Target, a HAD family phosphatase from Pseudomonadota: MVAIRALLFDLDGTLADTDPLHFEAFVAALEPHGIAIDHQFFKTAISGRSNEAICRDLFPNASSAEHDRFADDKEAAFRRASGGLTAIDGLHALLERARGLGARIGLVTNAPAANVRHVLDLLKLTGVFDPLVLGEELPRSKPDPLPYQTALAALGMQPGEALVFEDSLPGVQAAKAAGILTVGLTTTLSADALRQAGADATVADFLDPILPLLLTRGADALTLR

Starting minibinder: QEESDEEAEKRLKKIAKEFFKMLIKMAKNGLSKEDILQTAKVNLKYLIKFVKKFKKKKKKKKK

This is the structural model for those sequences.
Amino acid sequence: MVAIRALLFDLDGTLADTDPLHFEAFVAALEPHGIAIDHQFFKTAISGRSNEAICRDLFPNASSAEHDRFADDKEAAFRRASGGLTAIDGLHALLERARGLGARIGLVTNAPAANVRHVLDLLKLTGVFDPLVLGEELPRSKPDPLPYQTALAALGMQPGEALVFEDSLPGVQAAKAAGILTVGLTTTLSADALRQAGADATVADFLDPILPLLLTRGADALTLR
Amino acid sequence: QEESDEEAEKRLKKIAKEFFKMLIKMAKNGLSKEDILQTAKVNLKYLIKFVKKFKKKKKKKKK
Repeated sequence: MVAIRALLFDLDGTLADTDPLHFEAFVAALEPHGIAIDHQFFKTAISGRSNEAICRDLFPNASSAEHDRFADDKEAAFRRASGGLTAIDGLHALLERARGLGARIGLVTNAPAANVRHVLDLLKLTGVFDPLVLGEELPRSKPDPLPYQTALAALGMQPGEALVFEDSLPGVQAAKAAGILTVGLTTTLSADALRQAGADATVADFLDPILPLLLTRGADALTLR
Repeated sequence: QEESDEEAEKRLKKIAKEFFKMLIKMAKNGLSKEDILQTAKVNLKYLIKFVKKFKKKKKKKKK
């Protein structure tokens, strides 16, 4: 049995259901550029990806400065719209339990620093996550394993000592490529899609009784289900 | 609970070990010098943060 010593969380769709707000922010930001998107395009081509990757696909001929301006405008629209945002059910209780067990709590996200600070403040989680691994600071983003490998290195831990929570295909793929036991949240995708991406378990929210068992028994908890 | 100096040093060594293992793996996987340096910058700040804790503990114990 390998003890879980760290929990690593994605932000968007994992700590809070931010996808509807991001979708509306993208719709608004893309309108002046003559680009229309629907929910399916957002889920398959945008969600879980870095702003740099998205901009390269949508605006391949624009300068990096133009990409940065678009990304800044879109993220500002997200922040203006997010005042009523709440955590996914059971998050605070899970974090309290993990802290009581001496587990470290980290964040691994493609979201920009300003959005991370804003969301954590709204959820009353400022200062809870250390390390904070921002994909924008790394040469590779999800689905590359580097962001999760960076978090493990910052903690001085092996992959078998961590548990990841993710809601997106790129995020699950990144965590599994890093060799980490991964729980998929069904906030954005079906359980089947998350399992196909490699999730070891799926939950609707943080109230699922498998989660306390995962904290104490690691992968062995999956044989009890 | 306050970590002993020995326990804190062991954690620091483990963090430093995993940091350099990651950089070596990146080099073996053919990532560019620039990519390795960018990643090292991110992880170095966590190592420095931990070293600062050691300096604070030494000052407290000095009499």

The site covers a target helix running through L146, A153 and A154, the loop around G156 just after it, and a neighbouring stretch from D130 to R140. The binder's first helix lies along the target helix and G156, while its second reaches across to D130, E137 and P139. Residues numbered above 63 are the target's, as is R5, and all others are the binder's. Every structure here, and every call on whether binding rises, falls or holds, is computed rather than measured.

## Step 1: Q38V

The predicted binding verdict on Q38V is steady. Q38, on the second helix, hydrogen bonds to the backbone of E137 and L138 and lies against both, as well as P139. Valine keeps only the P139 contact, while Y46 picks up V133. Those hydrogen bonds look dispensable here, but with nothing gained overall, the starting design remains the baseline.

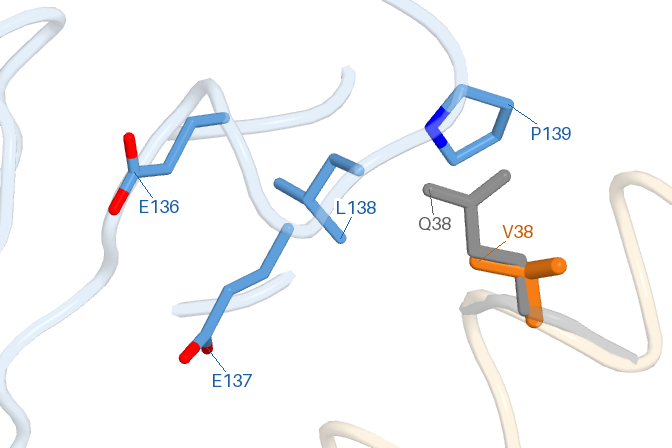
Q38V beside the target's E137, L138 and P139, with the old side chain gray, the new one orange and target residues blue. These views use one predicted model apiece and draw its polar contacts as dashes; only those that persist from model to model count as bonds in the text.

## Step 2: Q38E + V42T + Y46A

Once Q38E + V42T + Y46A are in the sequence, predicted affinity is lower, and the complex can't be modelled with confidence. Q38 and V42 both cover E137 and L138 in the baseline, and Y46 covers P131 and A154. An acid beside E137, a more polar residue at 42 or the missing ring could each be responsible. All three are dropped.

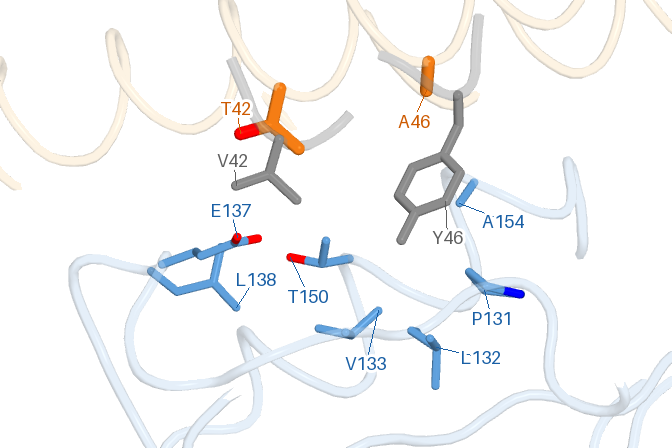
Y46A and V42T, laid onto the baseline pose, near P131, E137, L138 and A154.

## Step 3: Y46L

The way I read the prediction, Y46L is a non-event for binding. Leucine holds on to A154 but gives up P131 and the hydrogen bond to the L132 backbone. The K14 salt bridge to E161 and the N43 hydrogen bond to T150 also go. Covering A154 may be enough at this position, though the baseline keeps its tyrosine.

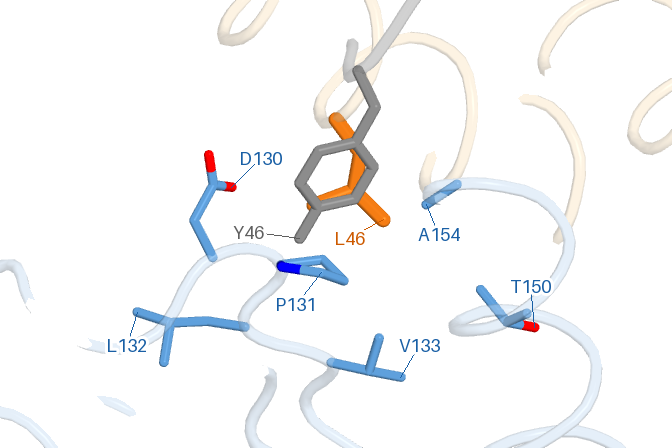
Y46L near P131, L132 and A154.

## Step 4: L31R

With L31R, the binder is expected to bind less tightly. L31 sits in the loop between the binder's helices and rests against R140. The variant has no reliable pose, but setting one positive charge beside another is a plausible problem. Leucine stays.

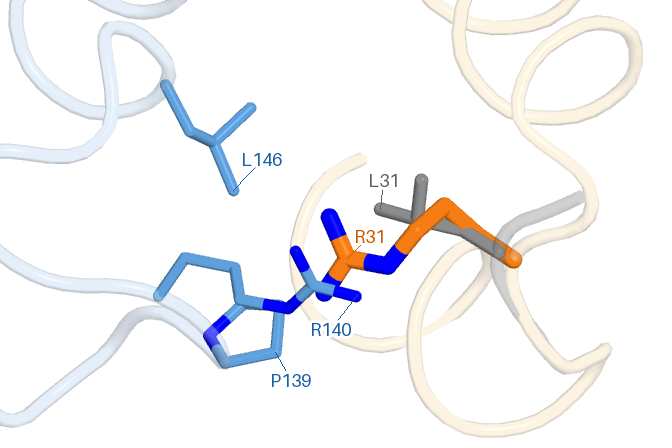
L31R, laid onto the baseline pose, near P139, R140 and L146.

## Step 5: M26Y

Adding M26Y should make binding weaker, according to the model, so it is not kept. M26, late in the first helix, makes a nonpolar contact with L146. A rigid ring may fit worse there than a flexible methionine, although the placement is too uncertain to tell.

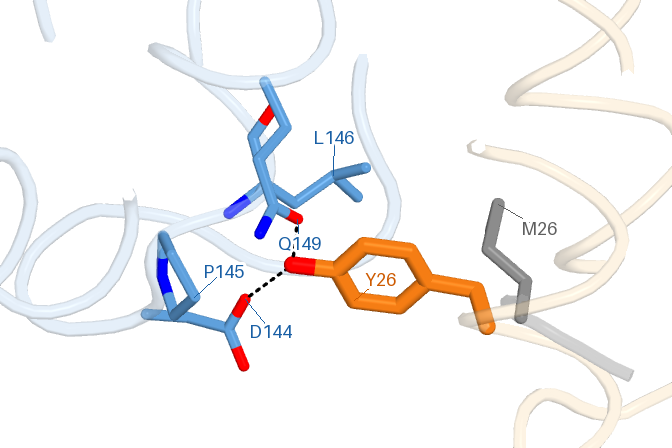
M26Y near D144, L146 and Q149.

## Step 6: I15L + E18A + D35I

The binder with I15L + E18A + D35I is a much weaker predicted hit than the baseline, and is discarded. The old residues span the site: I15 on G156, E18 on A153 and G156 with a hydrogen bond to Q158, and D35 on P139. Alanine would leave much of the space at 18 empty, but without a trustworthy pose I can't assign blame.

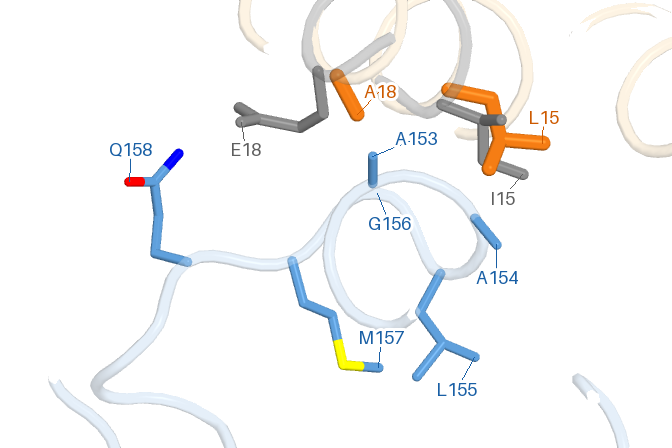
E18A and I15L, laid onto the baseline pose, near A153, G156 and Q158.

## Step 7: L31W

For L31W, the computed verdict is greatly improved binding. Where leucine reaches only R140, tryptophan spreads over P139, R140 and L146. Its broad, flat ring suits proline, leucine and the long arginine side chain, and probably ties the target's loop and helix into one contact patch. The gain comes despite losing the K14 salt bridge to E161. This is the new baseline.

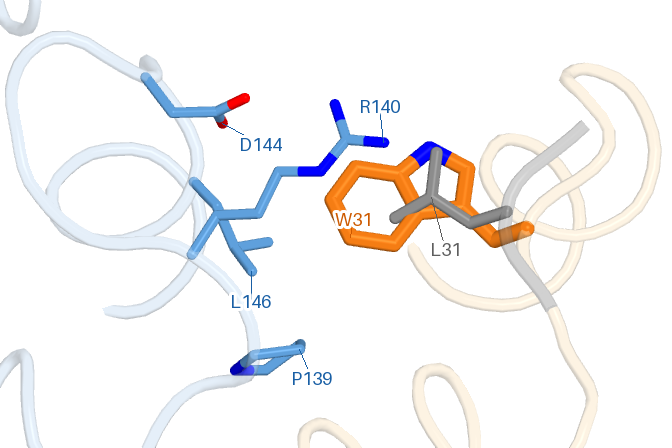
L31W against P139, R140 and L146.

## Step 8: W31H + D35G + Q38M

With W31H + D35G + Q38M in place, affinity is predicted to be far lower, and no dependable pose emerges. All three original residues touch P139. Histidine offers a smaller, more polar ring than tryptophan, and glycine removes a side chain while tending to loosen a helix. Either could hurt, but neither is separated from Q38M. The baseline stands.

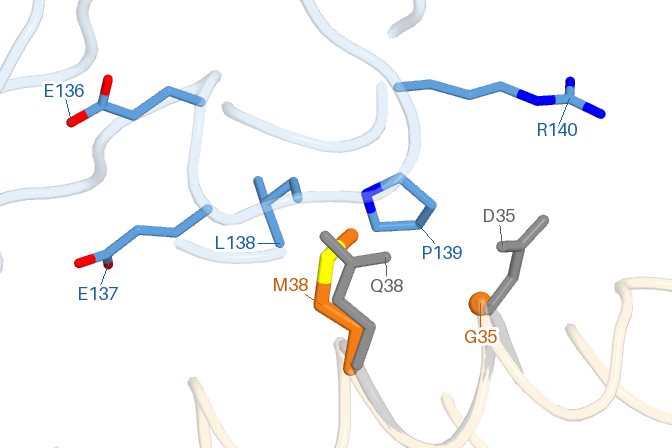
Q38M and D35G, laid onto the baseline pose, along E137 to R140.

## Step 9: Q1M + E18M + D35E

As I see the models, Q1M + E18M + D35E is a gain for binding. M18 trades the Q158 hydrogen bond for nonpolar contact with M157, keeping A153 and G156. E35 still lies on P139 and, being longer than aspartate, now forms a salt bridge with R140. Position 1 has no lasting contact before or after.

Elsewhere, E3 pairs with R104, and K14 bonds to the G156 backbone and regains E161. Contacts from I15 to G156, M22 to A153 and N43 to T150 fade. E18M and D35E are the likeliest contributors, and all three mutations enter the baseline.

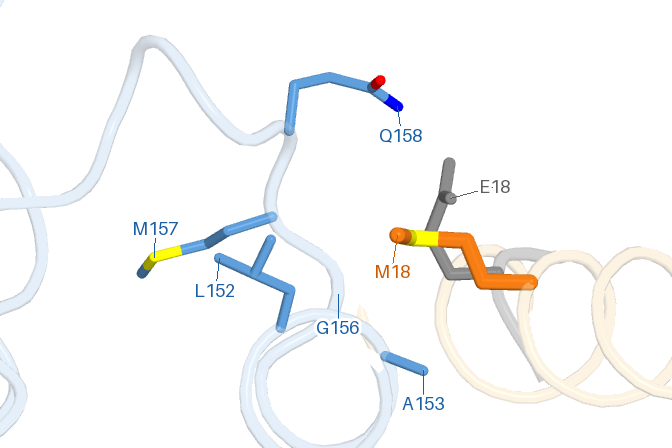
E18M near A153, G156, M157 and Q158.

## Step 10: K14R + Y46H + K49H

With K14R + Y46H + K49H, the binder is expected to bind more tightly, and all three are carried forward. R14 keeps the packing and backbone hydrogen bond at G156, but loses E161 and sits near the like charge of the target's R5. H46 retains only A154, as leucine did, and H49 replaces a salt bridge to D130 with a hydrogen bond.

Those changes don't explain a gain by themselves. Better seating of the first helix might, since R11 now lies on L155 and bonds to its backbone, and M18 reaches L152.

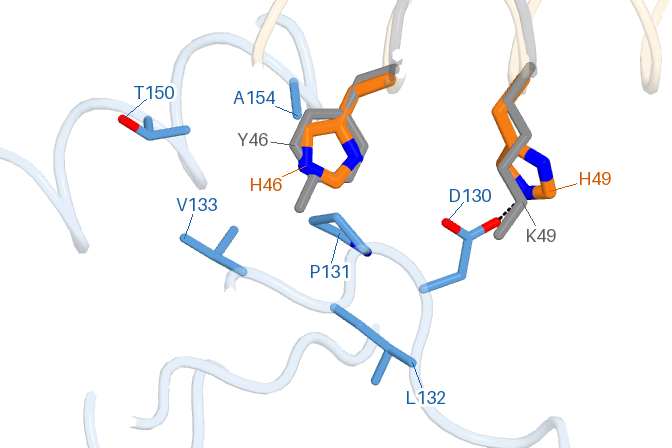
Y46H and K49H near D130, P131 and A154.

## Step 11: M22I + Q38M + K52E

Adding M22I + Q38M + K52E should leave modelled binding about the same, so none is kept. I22 touches Q149 just as methionine does, and position 52 stays off the target. M38 covers E137, L138 and P139 without glutamine's hydrogen bonds. That echoes step 1 and suggests the loss in step 8 owes more to W31H or D35G.

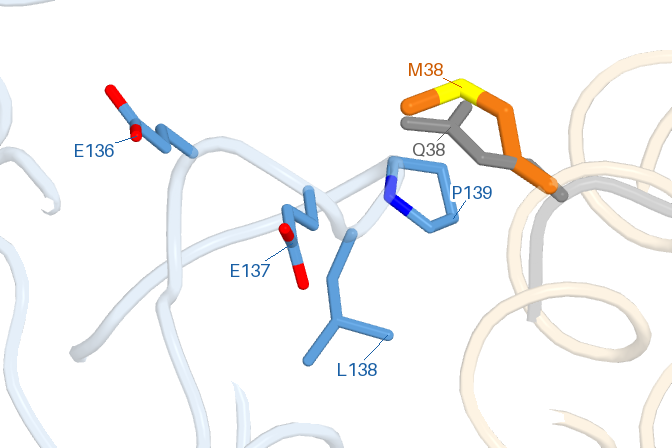
Q38M beside E137, L138 and P139.

## Step 12: K25D

The binder with K25D is predicted to be a hit comparable to the baseline. Neither residue at this first-helix position makes sustained contact with the target, which probably explains why reversing the charge matters so little. Lysine stays.

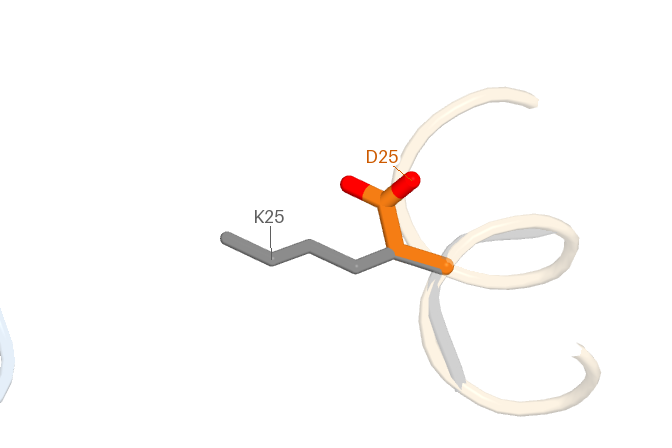
K25D, with no target residue close enough to be drawn.

## Step 13: R14S + E35D + N43V

On R14S + E35D + N43V, the predicted verdict is worsened binding. S14 still touches G156 but loses the hydrogen bond, and D35 keeps P139 but no longer bridges to R140. R11 comes off L155, and I15 off A154. V43 settles on A153, which asparagine only grazes, and M26, T39 and V42 add packing. That apparently can't make up for the losses, and the baseline holds.

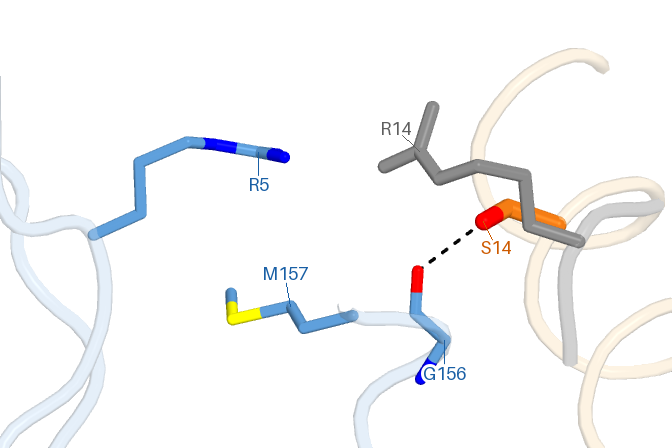
R14S near the target's R5, G156 and M157.

## Step 14: M22Y + Q38H + K45L

Once M22Y + Q38H + K45L are in, computed affinity is far lower and the binder's position is uncertain. Rings replace flexible side chains against Q149 and the E137 to P139 loop, and leucine can't reproduce the K45 salt bridge to E137. Crowding or the lost charge pair could account for it. The set is rejected.

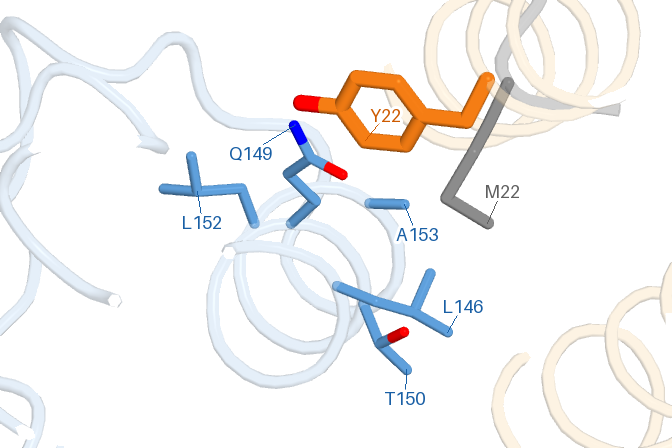
M22Y, laid onto the baseline pose, near L146, Q149 and A153.

## Step 15: R11E + N43V + K45G

My reading of the prediction is that R11E + N43V + K45G is a large loss for binding, so it goes no further. E11 turns a like-charge encounter with R104 into a salt bridge, but gives up L155. G45 loses E137, M18 slips off L152 and M157, and H49 lets go of D130. V43 on A153 and M22 on T150 are added. An attractive new charge pair seems a poor trade when both helices lose contacts.

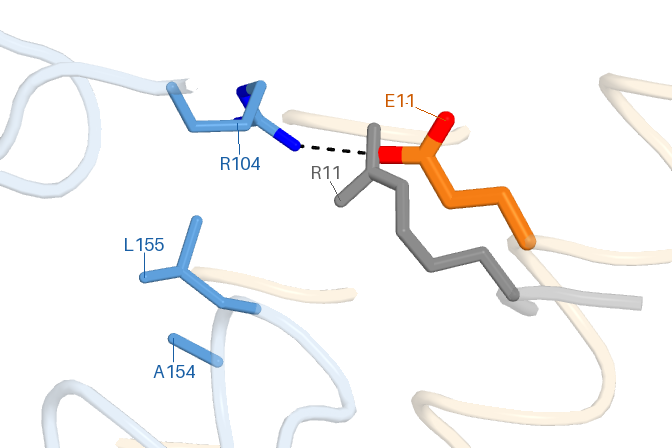
R11E near R104, A154 and L155.

## Step 16: M18K + K45E + H49Y

With M18K + K45E + H49Y, the binder is expected to bind much less tightly, and it is modelled in a different pose. K18 leaves the L152 to M157 patch for a salt bridge with D208 and contact with P209, while E45 and Y49 find no stable partner. A charge on that nonpolar patch and an acid facing E137 could both disfavor the original site. Nothing is kept.

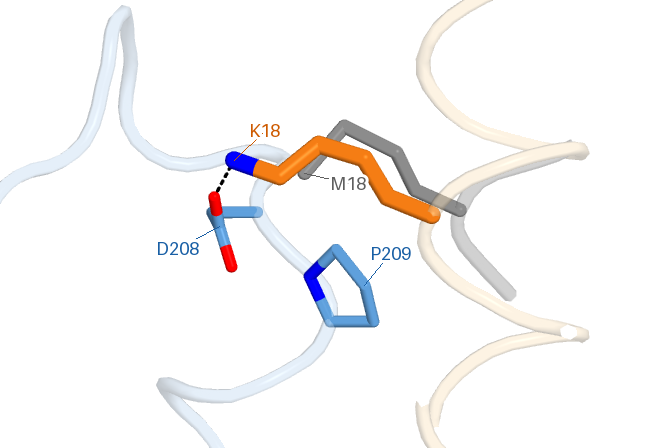
M18K near D208 and P209, with the old binder laid onto the new pose.

## Step 17: R14K + Q38N + N43Q

Adding R14K + Q38N + N43Q should make predicted binding much weaker, conservative as they look. K14 touches G156 without the hydrogen bond, the shorter N38 merely brushes E137 and P139, and Q43 is as marginal as asparagine. Earlier baselines do fine with K14, and V38 is tolerated in step 1, so the contacts don't fully explain the size of the drop. The baseline is unchanged.

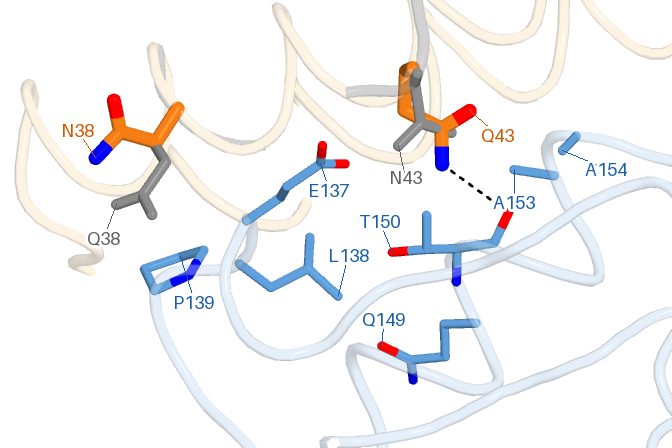
Q38N and N43Q near E137, P139, T150 and A153.

## Step 18: M1F + R11V + R14N

The binder with M1F + R11V + R14N comes out as a weaker predicted hit than the baseline. F1 loses methionine's faint contact around G100, V11 no longer reaches L155, and N14 touches G156 without bonding to it. M18 also loses M157. Shorter side chains at 11 and 14 probably anchor the first helix less well, and the set is dropped.

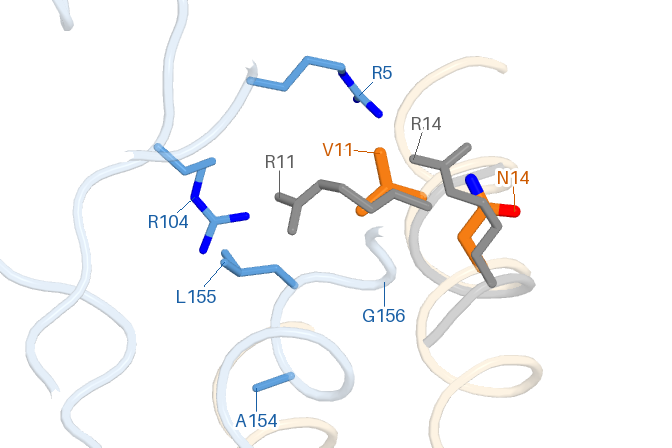
R11V and R14N near the target's R5, R104, L155 and G156.

## The resulting design

The best design is the one from step 10, carrying Q1M + K14R + E18M + L31W + D35E + Y46H + K49H. It has a confidently modelled interface and is predicted to bind far better than the start.

Final sequence: MEESDEEAEKRLKRIAKMFFKMLIKMAKNGWSKEEILQTAKVNLKHLIHFVKKFKKKKKKKKK

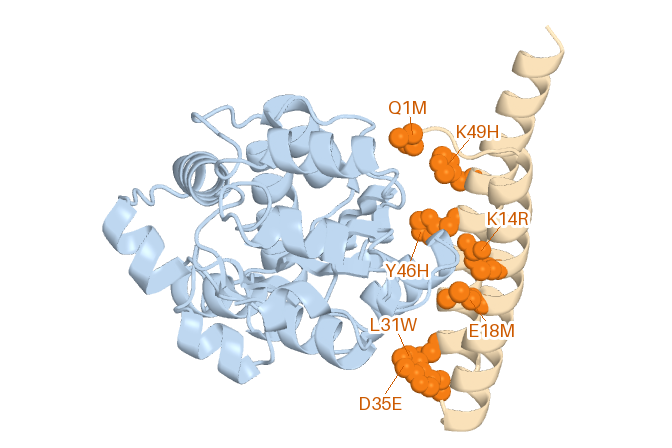
The final complex, with the target pale blue, the binder pale orange and side chains that differ from the start as orange spheres.

The predictions most clearly favor a large aromatic at 31, lying over R140 and L146, as L31W is the only gain isolated to one mutation. The evidence from combined mutations points to glutamate at 35 to reach R140, and a flexible nonpolar residue at 18 for L152, A153, G156 and M157, with I15 alongside. It also supports long side chains, arginine here, at 11 and 14 to bond with the backbone of L155 and G156.

On the second helix, the models favor keeping V42 against E137 and L138, and lysine at 45 to pair with E137. Every set that removes K45 does much worse, though it is never changed alone. H49 and K53 give D130 polar partners. There is more freedom at 38, where glutamine, valine and methionine all serve, and at 46, where tyrosine, leucine and histidine all cover A154.

The predictions argue against arginine at 31 and tyrosine at 26. More tentatively, avoid lysine at 18, acids facing E137, and shortening the side chains that reach L155, G156 and R140.